# Changing a nanobody's side chains against thioredoxin

The thioredoxin surface covered by this nanobody combined a short helix, which offered hydrophobic side chains and an acidic one, with neighboring loops whose backbone was open to hydrogen bonding. All structures and binding effects described here were computed, and none was measured.

Target sequence: MTVLYFTSPHCRPCRSFGPLLKQELAELGVEAETVFVDTFAGLSKADSYGVSSTPTVVIERNGEEISRFTGALLGDSLKDALSVLR

Starting nanobody: EVQLVESGGGLVQPGGSLTLSCAASGSYSNVNMDAWYRQAPGKKRELVAGISSSGSTVYMDSVKGRFTISRDNAKNSVYLQMNSLRAEDTAVYYCTALAPLNVDGTAWIYWGQGTLVTVSS

The two are predicted to dock like this:
């Protein structure tokens, strides 16, 4: 399982969402790969994944995307979105 | 909303020069990244050049020394000066920008529609 977290220092909702996402993933034994879209490498990766906004989370299994969501999900919405990792 | 419009493409002989322009319109207050990508027929889109908000630049190896990216903040425009053009530079060129939306502060990646550059004798 690979979790990609697309973010930017200039994304205001990402400031509170990032730590909450990291906490929920840690409880599931998962560590996200953080992709900063304000870098050339990160922008290229966002293009490859069809990511047009932050925050965006992409979940892959064996190199195949199985889920994604956009926006700073909180509480039960975040837990539901991450349930595929169980 | 941000709109990016490329211009300056065309047909040019090998060794020639072109200047591509990208004009941004709409409302955005903080642009961290402007870049030029290109896509040749049957190939993946690739990063050509980029310029950060601080003015730092990057170039793909094959264009280094031949292409120069620059920005005019007063005109909300980004330019790509292309010199010593080669047949392998033939592609559709796209500009991109990262900008936060005023309404919610999320950061969005915007793409232009593309401008064709053909290098052929």
């Amino acid at each position: 399982m690979t979790v990609l977290y697309f973010t930017s220092p200039h994304c205001r909702p990402c400031r509170s969402f990032g730590p909450l996402l990291k906490q929920e993933l840690a409880e599931l034994g998962v560590e996200a790969e953080t992709v900063f879209v304000d870098t050339f490498a990160g922008l290229s990766k966002a293009d490859s994944y069809g990511v047009s906004s932050t925050p965006t989370v992409v979940i892959e299994r064996n190199g195949e995307e199985i889920s994604r969501f956009t926006g700073a999900l909180l509480g039960d919405s975040l837990k539901d979105a991450l349930s595929v990792l169980r | 909303e941000v709109q990016l419009v490329e211009s300056g493409g065309g047909l040019v002989q090998p060794g020639g020069s072109l200047t591509l322009s990208c004009a941004a319109s709409g409302s955005y207050s903080n642009v961290n990244m402007d870049a030029w990508y290109r896509q040749a027929p049957g190939k993946k889109r690739e990063l050509v050049a980029g310029i950060s908000s601080s003015g730092s630049t990057v170039y793909m190896d094959s264009v280094k020394g031949r292409f120069t990216i620059s920005r005019d903040n007063a005109k909300n425009s980004v330019y790509l000066q292309m010199n010593s053009l080669r047949a392998e530079d033939t592609a559709v060129y796209y500009c991109t920008a990262l900008a936060p939306l005023n309404v919610d502060g999320t950061a969005w990646i915007y793409w232009g529609q593309g401008t064709l550059v053909t290098v052929s004798s």

Numbering is sequential along each chain, with no antibody scheme. In the starting model, the nanobody gathered around target Phe40 and Leu43, its framework Arg45 formed a salt bridge with target Asp47, and its CDR3 made backbone hydrogen bonds to target Arg12, Ser52 and Thr54. Each candidate was made by changing the best nanobody so far, the incumbent, and was then compared with it.

1. Leu98Lys replaced a CDR3 leucine that rested against target Val37 and Asp38. Predicted affinity was far lower, and no reliable binding pose emerged. Lysine might have paired with Asp38, but burying its charge beside Val37 probably cost more than it returned.

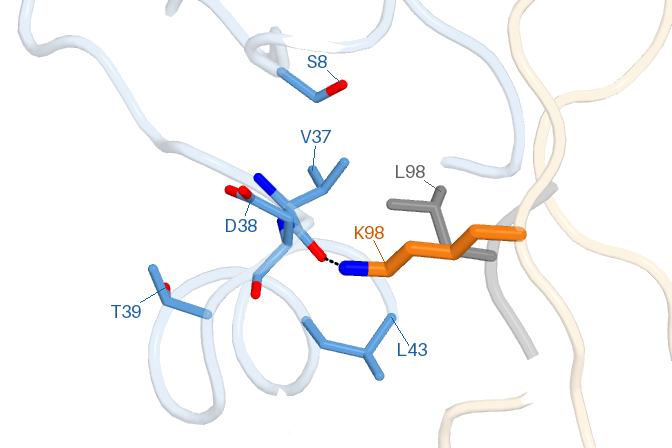
Leu98Lys is shown with the old side chain in gray, the new one in orange, and target residues, including Val37 and Asp38, in blue. Throughout, dashed lines are the polar contacts of just the one model drawn; the text counts only contacts that most of the models share.

2. Asn32Leu in CDR1 came with Thr96Phe in CDR3. The asparagine had touched and hydrogen-bonded to target His10, while the threonine only grazed target Leu43. The pair underperformed in silico and could not be placed with confidence. Either the lost hydrogen bond or the bulky new ring could have been responsible.

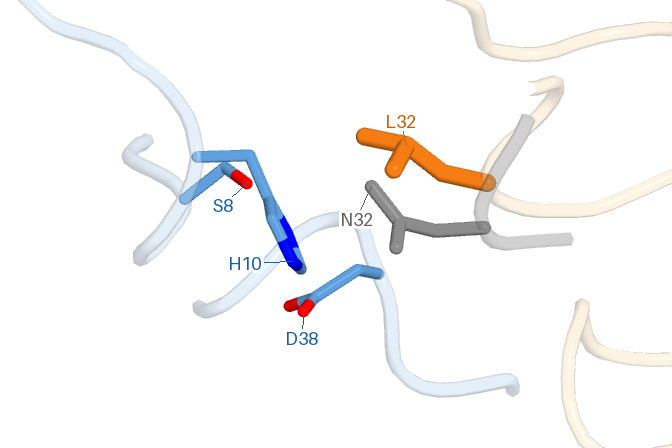
Asn32Leu is shown beside target Ser8, His10 and Asp38.

3. Ile109Asp changed a CDR3 residue that lay against target Val37, Leu43 and Ser52 and shared a backbone hydrogen bond with that serine. The modelled interaction got much weaker, with no dependable pose. A carboxylate was probably a poor match for this largely hydrophobic patch.

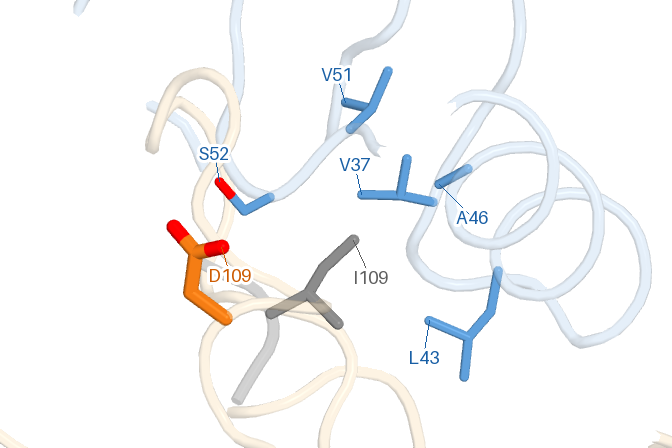
Ile109Asp is laid onto the earlier pose, near target Val37, Leu43 and Ser52.

4. Asp104Leu and Trp108Phe both altered CDR3, where the aspartate had brushed target Arg12 and Pro13 and the tryptophan had leaned on target Ser53. This candidate was inferior by the score, and its pose was uncertain. Removing a negative charge near Arg12 may have mattered, but the two changes were not separated.

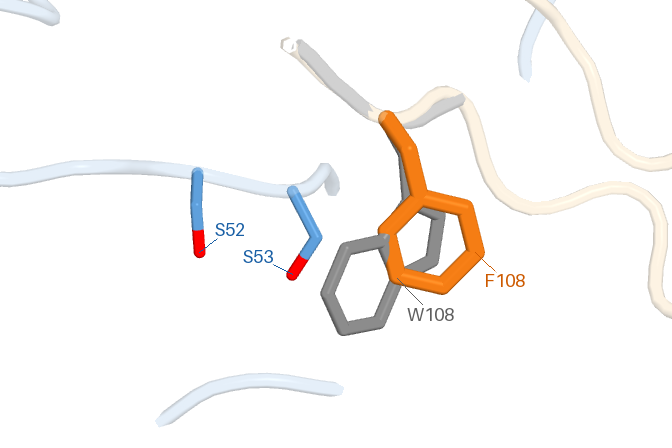
Trp108Phe appears with target Ser52 and Ser53.

5. Gly50Lys added a long, charged side chain in CDR2, where glycine had only skimmed target Phe40. It was computed to be highly unfavorable. No convincing pose was found, but with nanobody Leu47 and Val58 already against that ring, there was probably little room for lysine.

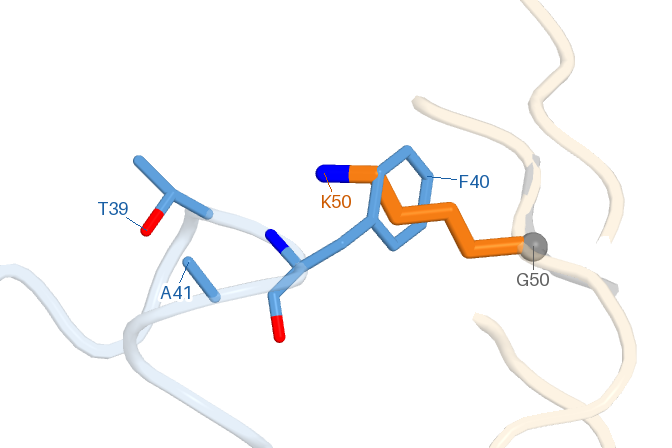
Gly50Lys is superimposed on the earlier pose, beside target Thr39, Phe40 and Ala41.

6. Ile109Met exchanged the branched side chain on target Val37, Leu43 and Ser52 for a flexible, unbranched one. Predicted affinity fell sharply, and the binding geometry was unresolved. Since methionine is also nonpolar, the position appeared to need a particular shape as well as hydrophobicity.

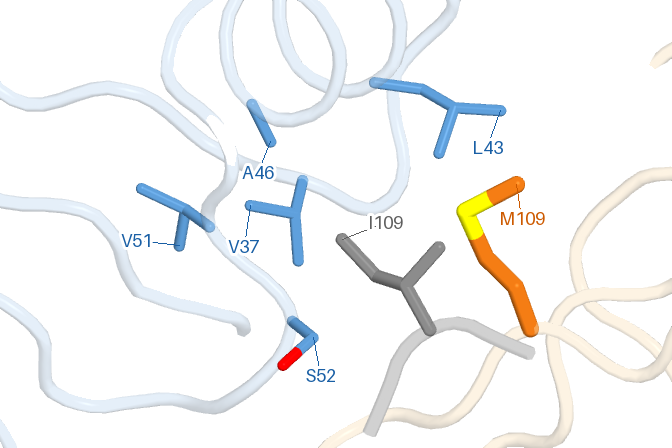
Ile109Met is drawn with target Val37, Leu43 and Ser52.

7. Gly105Trp put a large ring on the CDR3 residue whose backbone bonded to that of target Arg12. The modelled interaction got weaker, leaving no trustworthy pose. Tryptophan may have crowded the site or disfavored a loop conformation that glycine allowed.

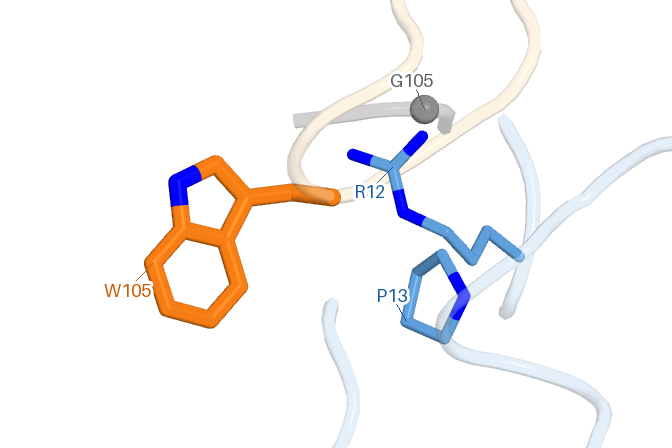
Gly105Trp is laid onto the earlier pose, next to target Arg12 and Pro13.

8. Ile51Val in CDR2 was combined with Val103Ile in CDR3. The old residues had made only glancing contact with target Phe40 and Arg12, respectively. The pair outperformed the starting design in silico and became the incumbent. Val51 still just grazed Phe40, and Ile103 had no consistent target contact, so the contacts did not explain the gain.

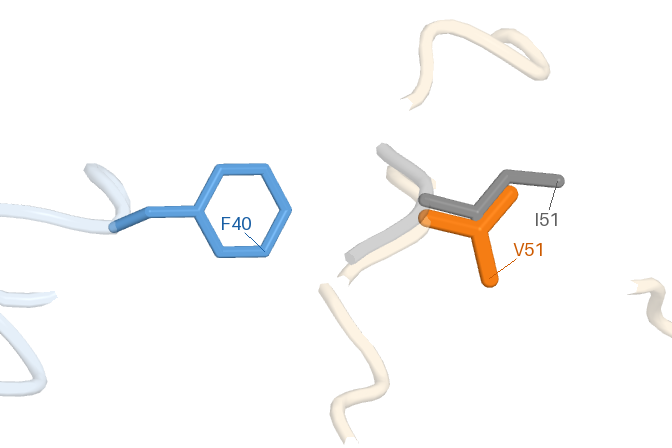
Ile51Val is shown with target Phe40.

9. Met33Tyr replaced a CDR1 methionine that stretched across target Asp38, Thr39, Phe40 and Leu43. The candidate was far inferior by the score. Tyrosine kept only Asp38 and Phe40, and nanobody Tyr37 lost a hydrogen bond to target Ser44. The rigid ring apparently could not follow the surface as methionine had.

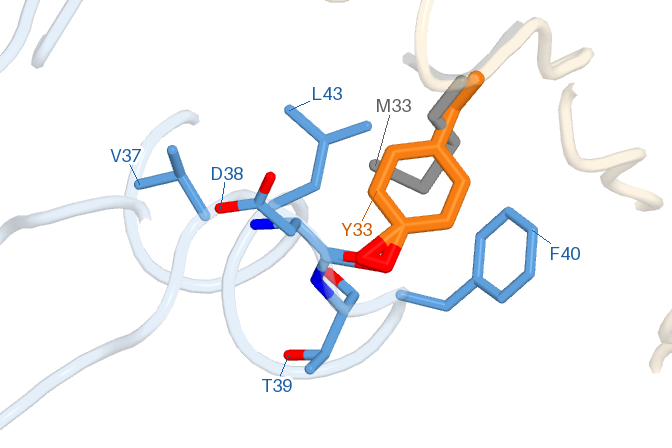
Met33Tyr appears among target Asp38, Thr39, Phe40 and Leu43.

10. Asn32Gln and Ala107His came together. In the incumbent, the asparagine rested on target His10, while the CDR3 alanine touched target Cys11 and bonded through its backbone to target Thr54. Predicted affinity was much lower. His107 kept those contacts and added packing and hydrogen bonds with target Ser8 and His10, but Gln32 scarcely reached His10, and nanobody Tyr37 came off target Leu43. The new contacts may have come at the expense of the overall fit, though neither change could be blamed alone.

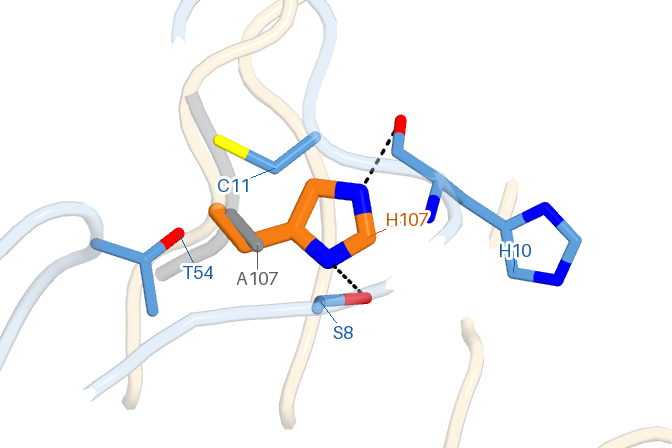
Ala107His is drawn with target Ser8, His10, Cys11 and Thr54.

11. Gly50Arg placed arginine where glycine had lightly touched target Phe40. It underperformed badly in silico and gave no reliable pose. As with lysine, excess bulk or a buried positive charge was the likely cause.

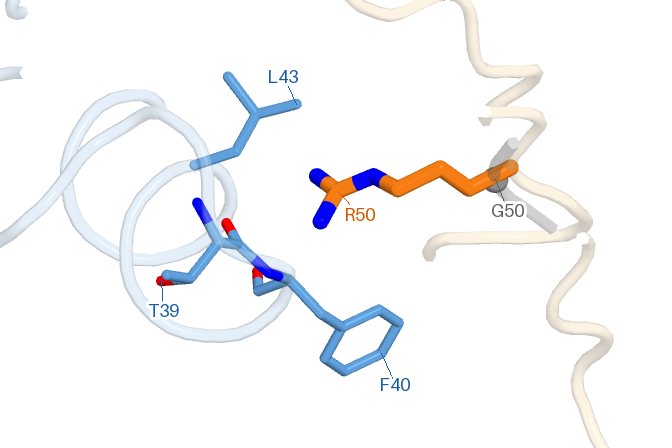
Gly50Arg is shown near target Thr39, Phe40 and Leu43.

12. Met33Ile substituted a shorter, branched side chain for the methionine spanning target Asp38, Thr39, Phe40 and Leu43. The modelled interaction became far weaker, and the nanobody's placement was uncertain. Isoleucine presumably lacked the reach and flexibility to cover that stretch.

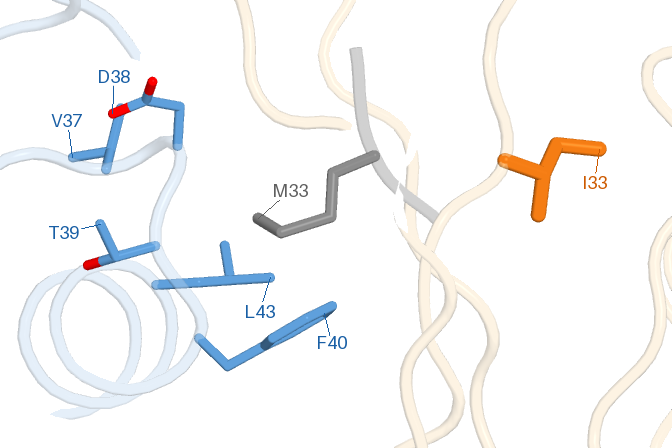
Met33Ile is overlaid on the earlier pose, with target Asp38, Thr39, Phe40 and Leu43.

13. Trp108Lys swapped the ring resting on target Ser53 for a charged chain. Predicted affinity was essentially unchanged, and the incumbent stayed. Lysine only brushed target Ser52 and Ser53, while nanobody Ala35 gained contact with target Phe40. The tryptophan's packing seemed dispensable, unless that new contact offset its loss.

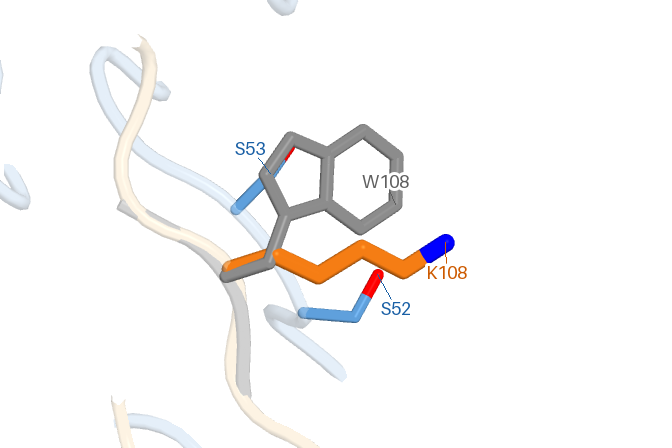
Trp108Lys appears beside target Ser52 and Ser53.

14. Asn32Leu, this time alone, changed the residue lying against target His10. It was computed to be favorable and was carried forward. Leucine also lay against His10, plausibly giving the ring a better nonpolar partner. That cast suspicion on Thr96Phe in candidate 2, although the incumbent had changed in between.

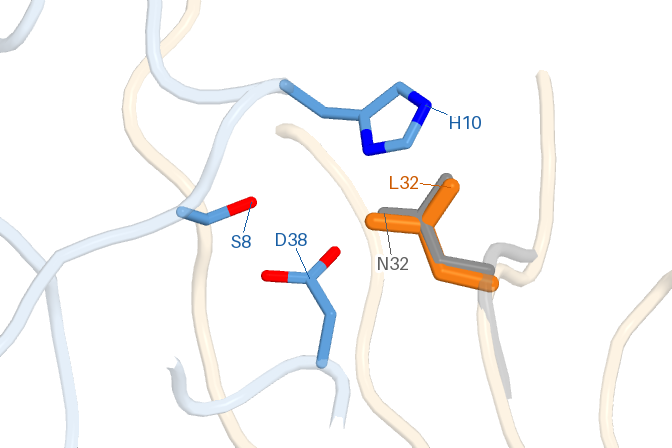
Asn32Leu is drawn with target Ser8, His10 and Asp38.

15. Val51Ile restored the original residue at a position grazing target Phe40, and Trp108Asp replaced the ring on target Ser53. The combination was inferior by the score. Both new residues kept those contacts, which left the loss unexplained. The reversal, the added negative charge or both could have contributed.

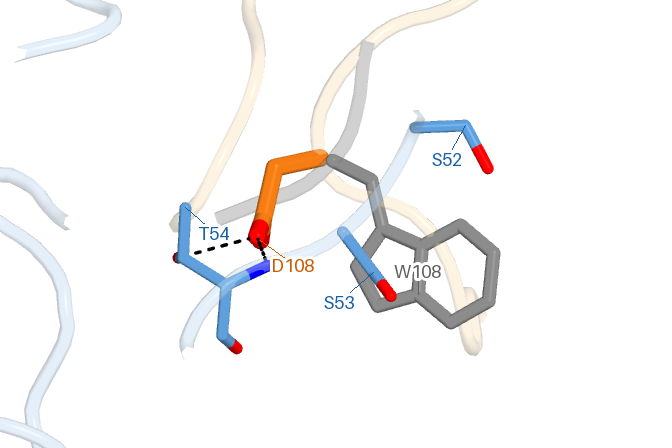
Trp108Asp is shown with target Ser52, Ser53 and Thr54.

16. Ala107Val enlarged a residue that, in this incumbent, engaged the target only through backbone hydrogen bonds to Thr54. The modelled interaction got stronger, and this candidate became the incumbent. Valine preserved those bonds and settled against target Ser8, His10 and Cys11. It probably filled a small hollow, one that the larger histidine had also reached but may have overfilled.

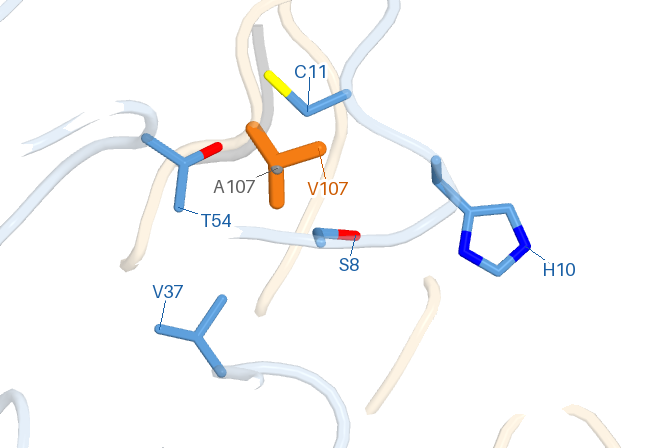
Ala107Val appears among target Ser8, His10, Cys11 and Thr54.

17. Met33Phe and Trp108Phe changed the methionine covering target Asp38, Thr39, Phe40 and Leu43 and the tryptophan on target Ser53. Predicted affinity dropped steeply. Phe108 still met Ser53, but Phe33 retained only Leu43, and nanobody Thr106 lost contact with target Pro13. Position 33 was the likelier cause given its earlier results, though neither change was tested alone.

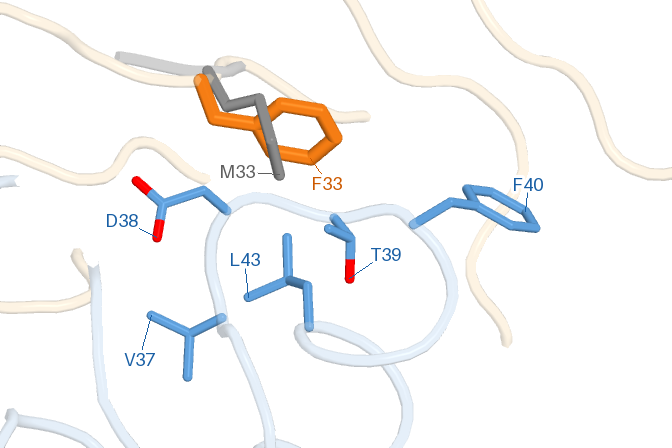
Met33Phe is drawn beside target Asp38, Thr39, Phe40 and Leu43.

18. Ile109Leu moved the branch point of the side chain touching target Val37, Leu43 and Ser52. It underperformed the incumbent in silico. Leucine kept Leu43, Ser52 and the backbone bond but lost Val37. Nanobody Tyr37 also gave up target Leu43 and its hydrogen bonds to target Ser44, touching target Asp47 instead. A small difference in shape seemed to shift the neighboring framework contacts.

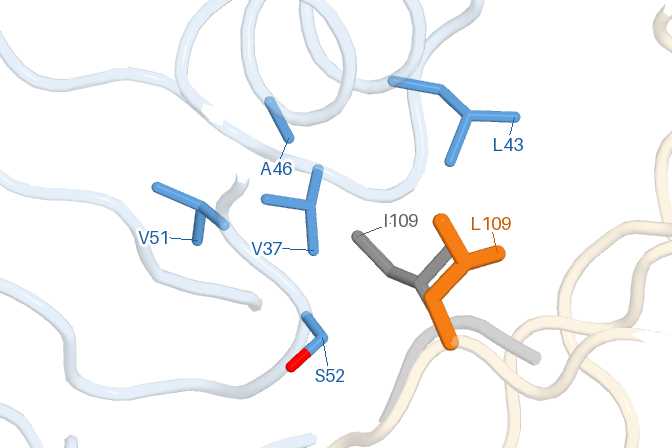
Ile109Leu is shown with target Val37, Leu43 and Ser52.

The best design overall was candidate 16, which carried Asn32Leu, Ile51Val, Val103Ile and Ala107Val. Its predicted affinity was far higher than that of the starting nanobody, and its interface was modelled with confidence.

Final nanobody: EVQLVESGGGLVQPGGSLTLSCAASGSYSNVLMDAWYRQAPGKKRELVAGVSSSGSTVYMDSVKGRFTISRDNAKNSVYLQMNSLRAEDTAVYYCTALAPLNIDGTVWIYWGQGTLVTVSS

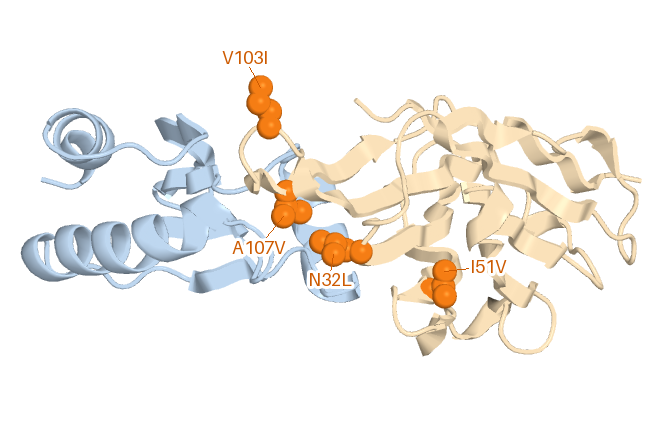
The final complex is shown with the target in pale blue, the nanobody in pale orange, and side chains that differ from the start as orange spheres.

Against this target, the predictions favored closely fitted nonpolar side chains over the stretch from target Val37 to Leu43. On the nanobody, that meant flexible Met33, beta-branched Ile109 and Leu98, with Gly50 leaving room beside target Phe40. Around target His10, they favored modest hydrophobic residues, namely nanobody Leu32 and Val107. Nanobody Val51 and Ile103 were favored as a pair, for no evident reason.

The best model also retained the CDR3 backbone bonds to target Arg12, Ser52 and Thr54, the hydrogen bonds from nanobody Tyr37 to target Ser44, and the salt bridge from nanobody Arg45 to target Asp47. In the nanobody, the predictions argued against lysine at 98, long cationic residues at 50, tryptophan at 105, and every replacement tried at 33 or 109, even conservative ones. Position 108 looked more forgiving, since it accepted lysine with little computed effect.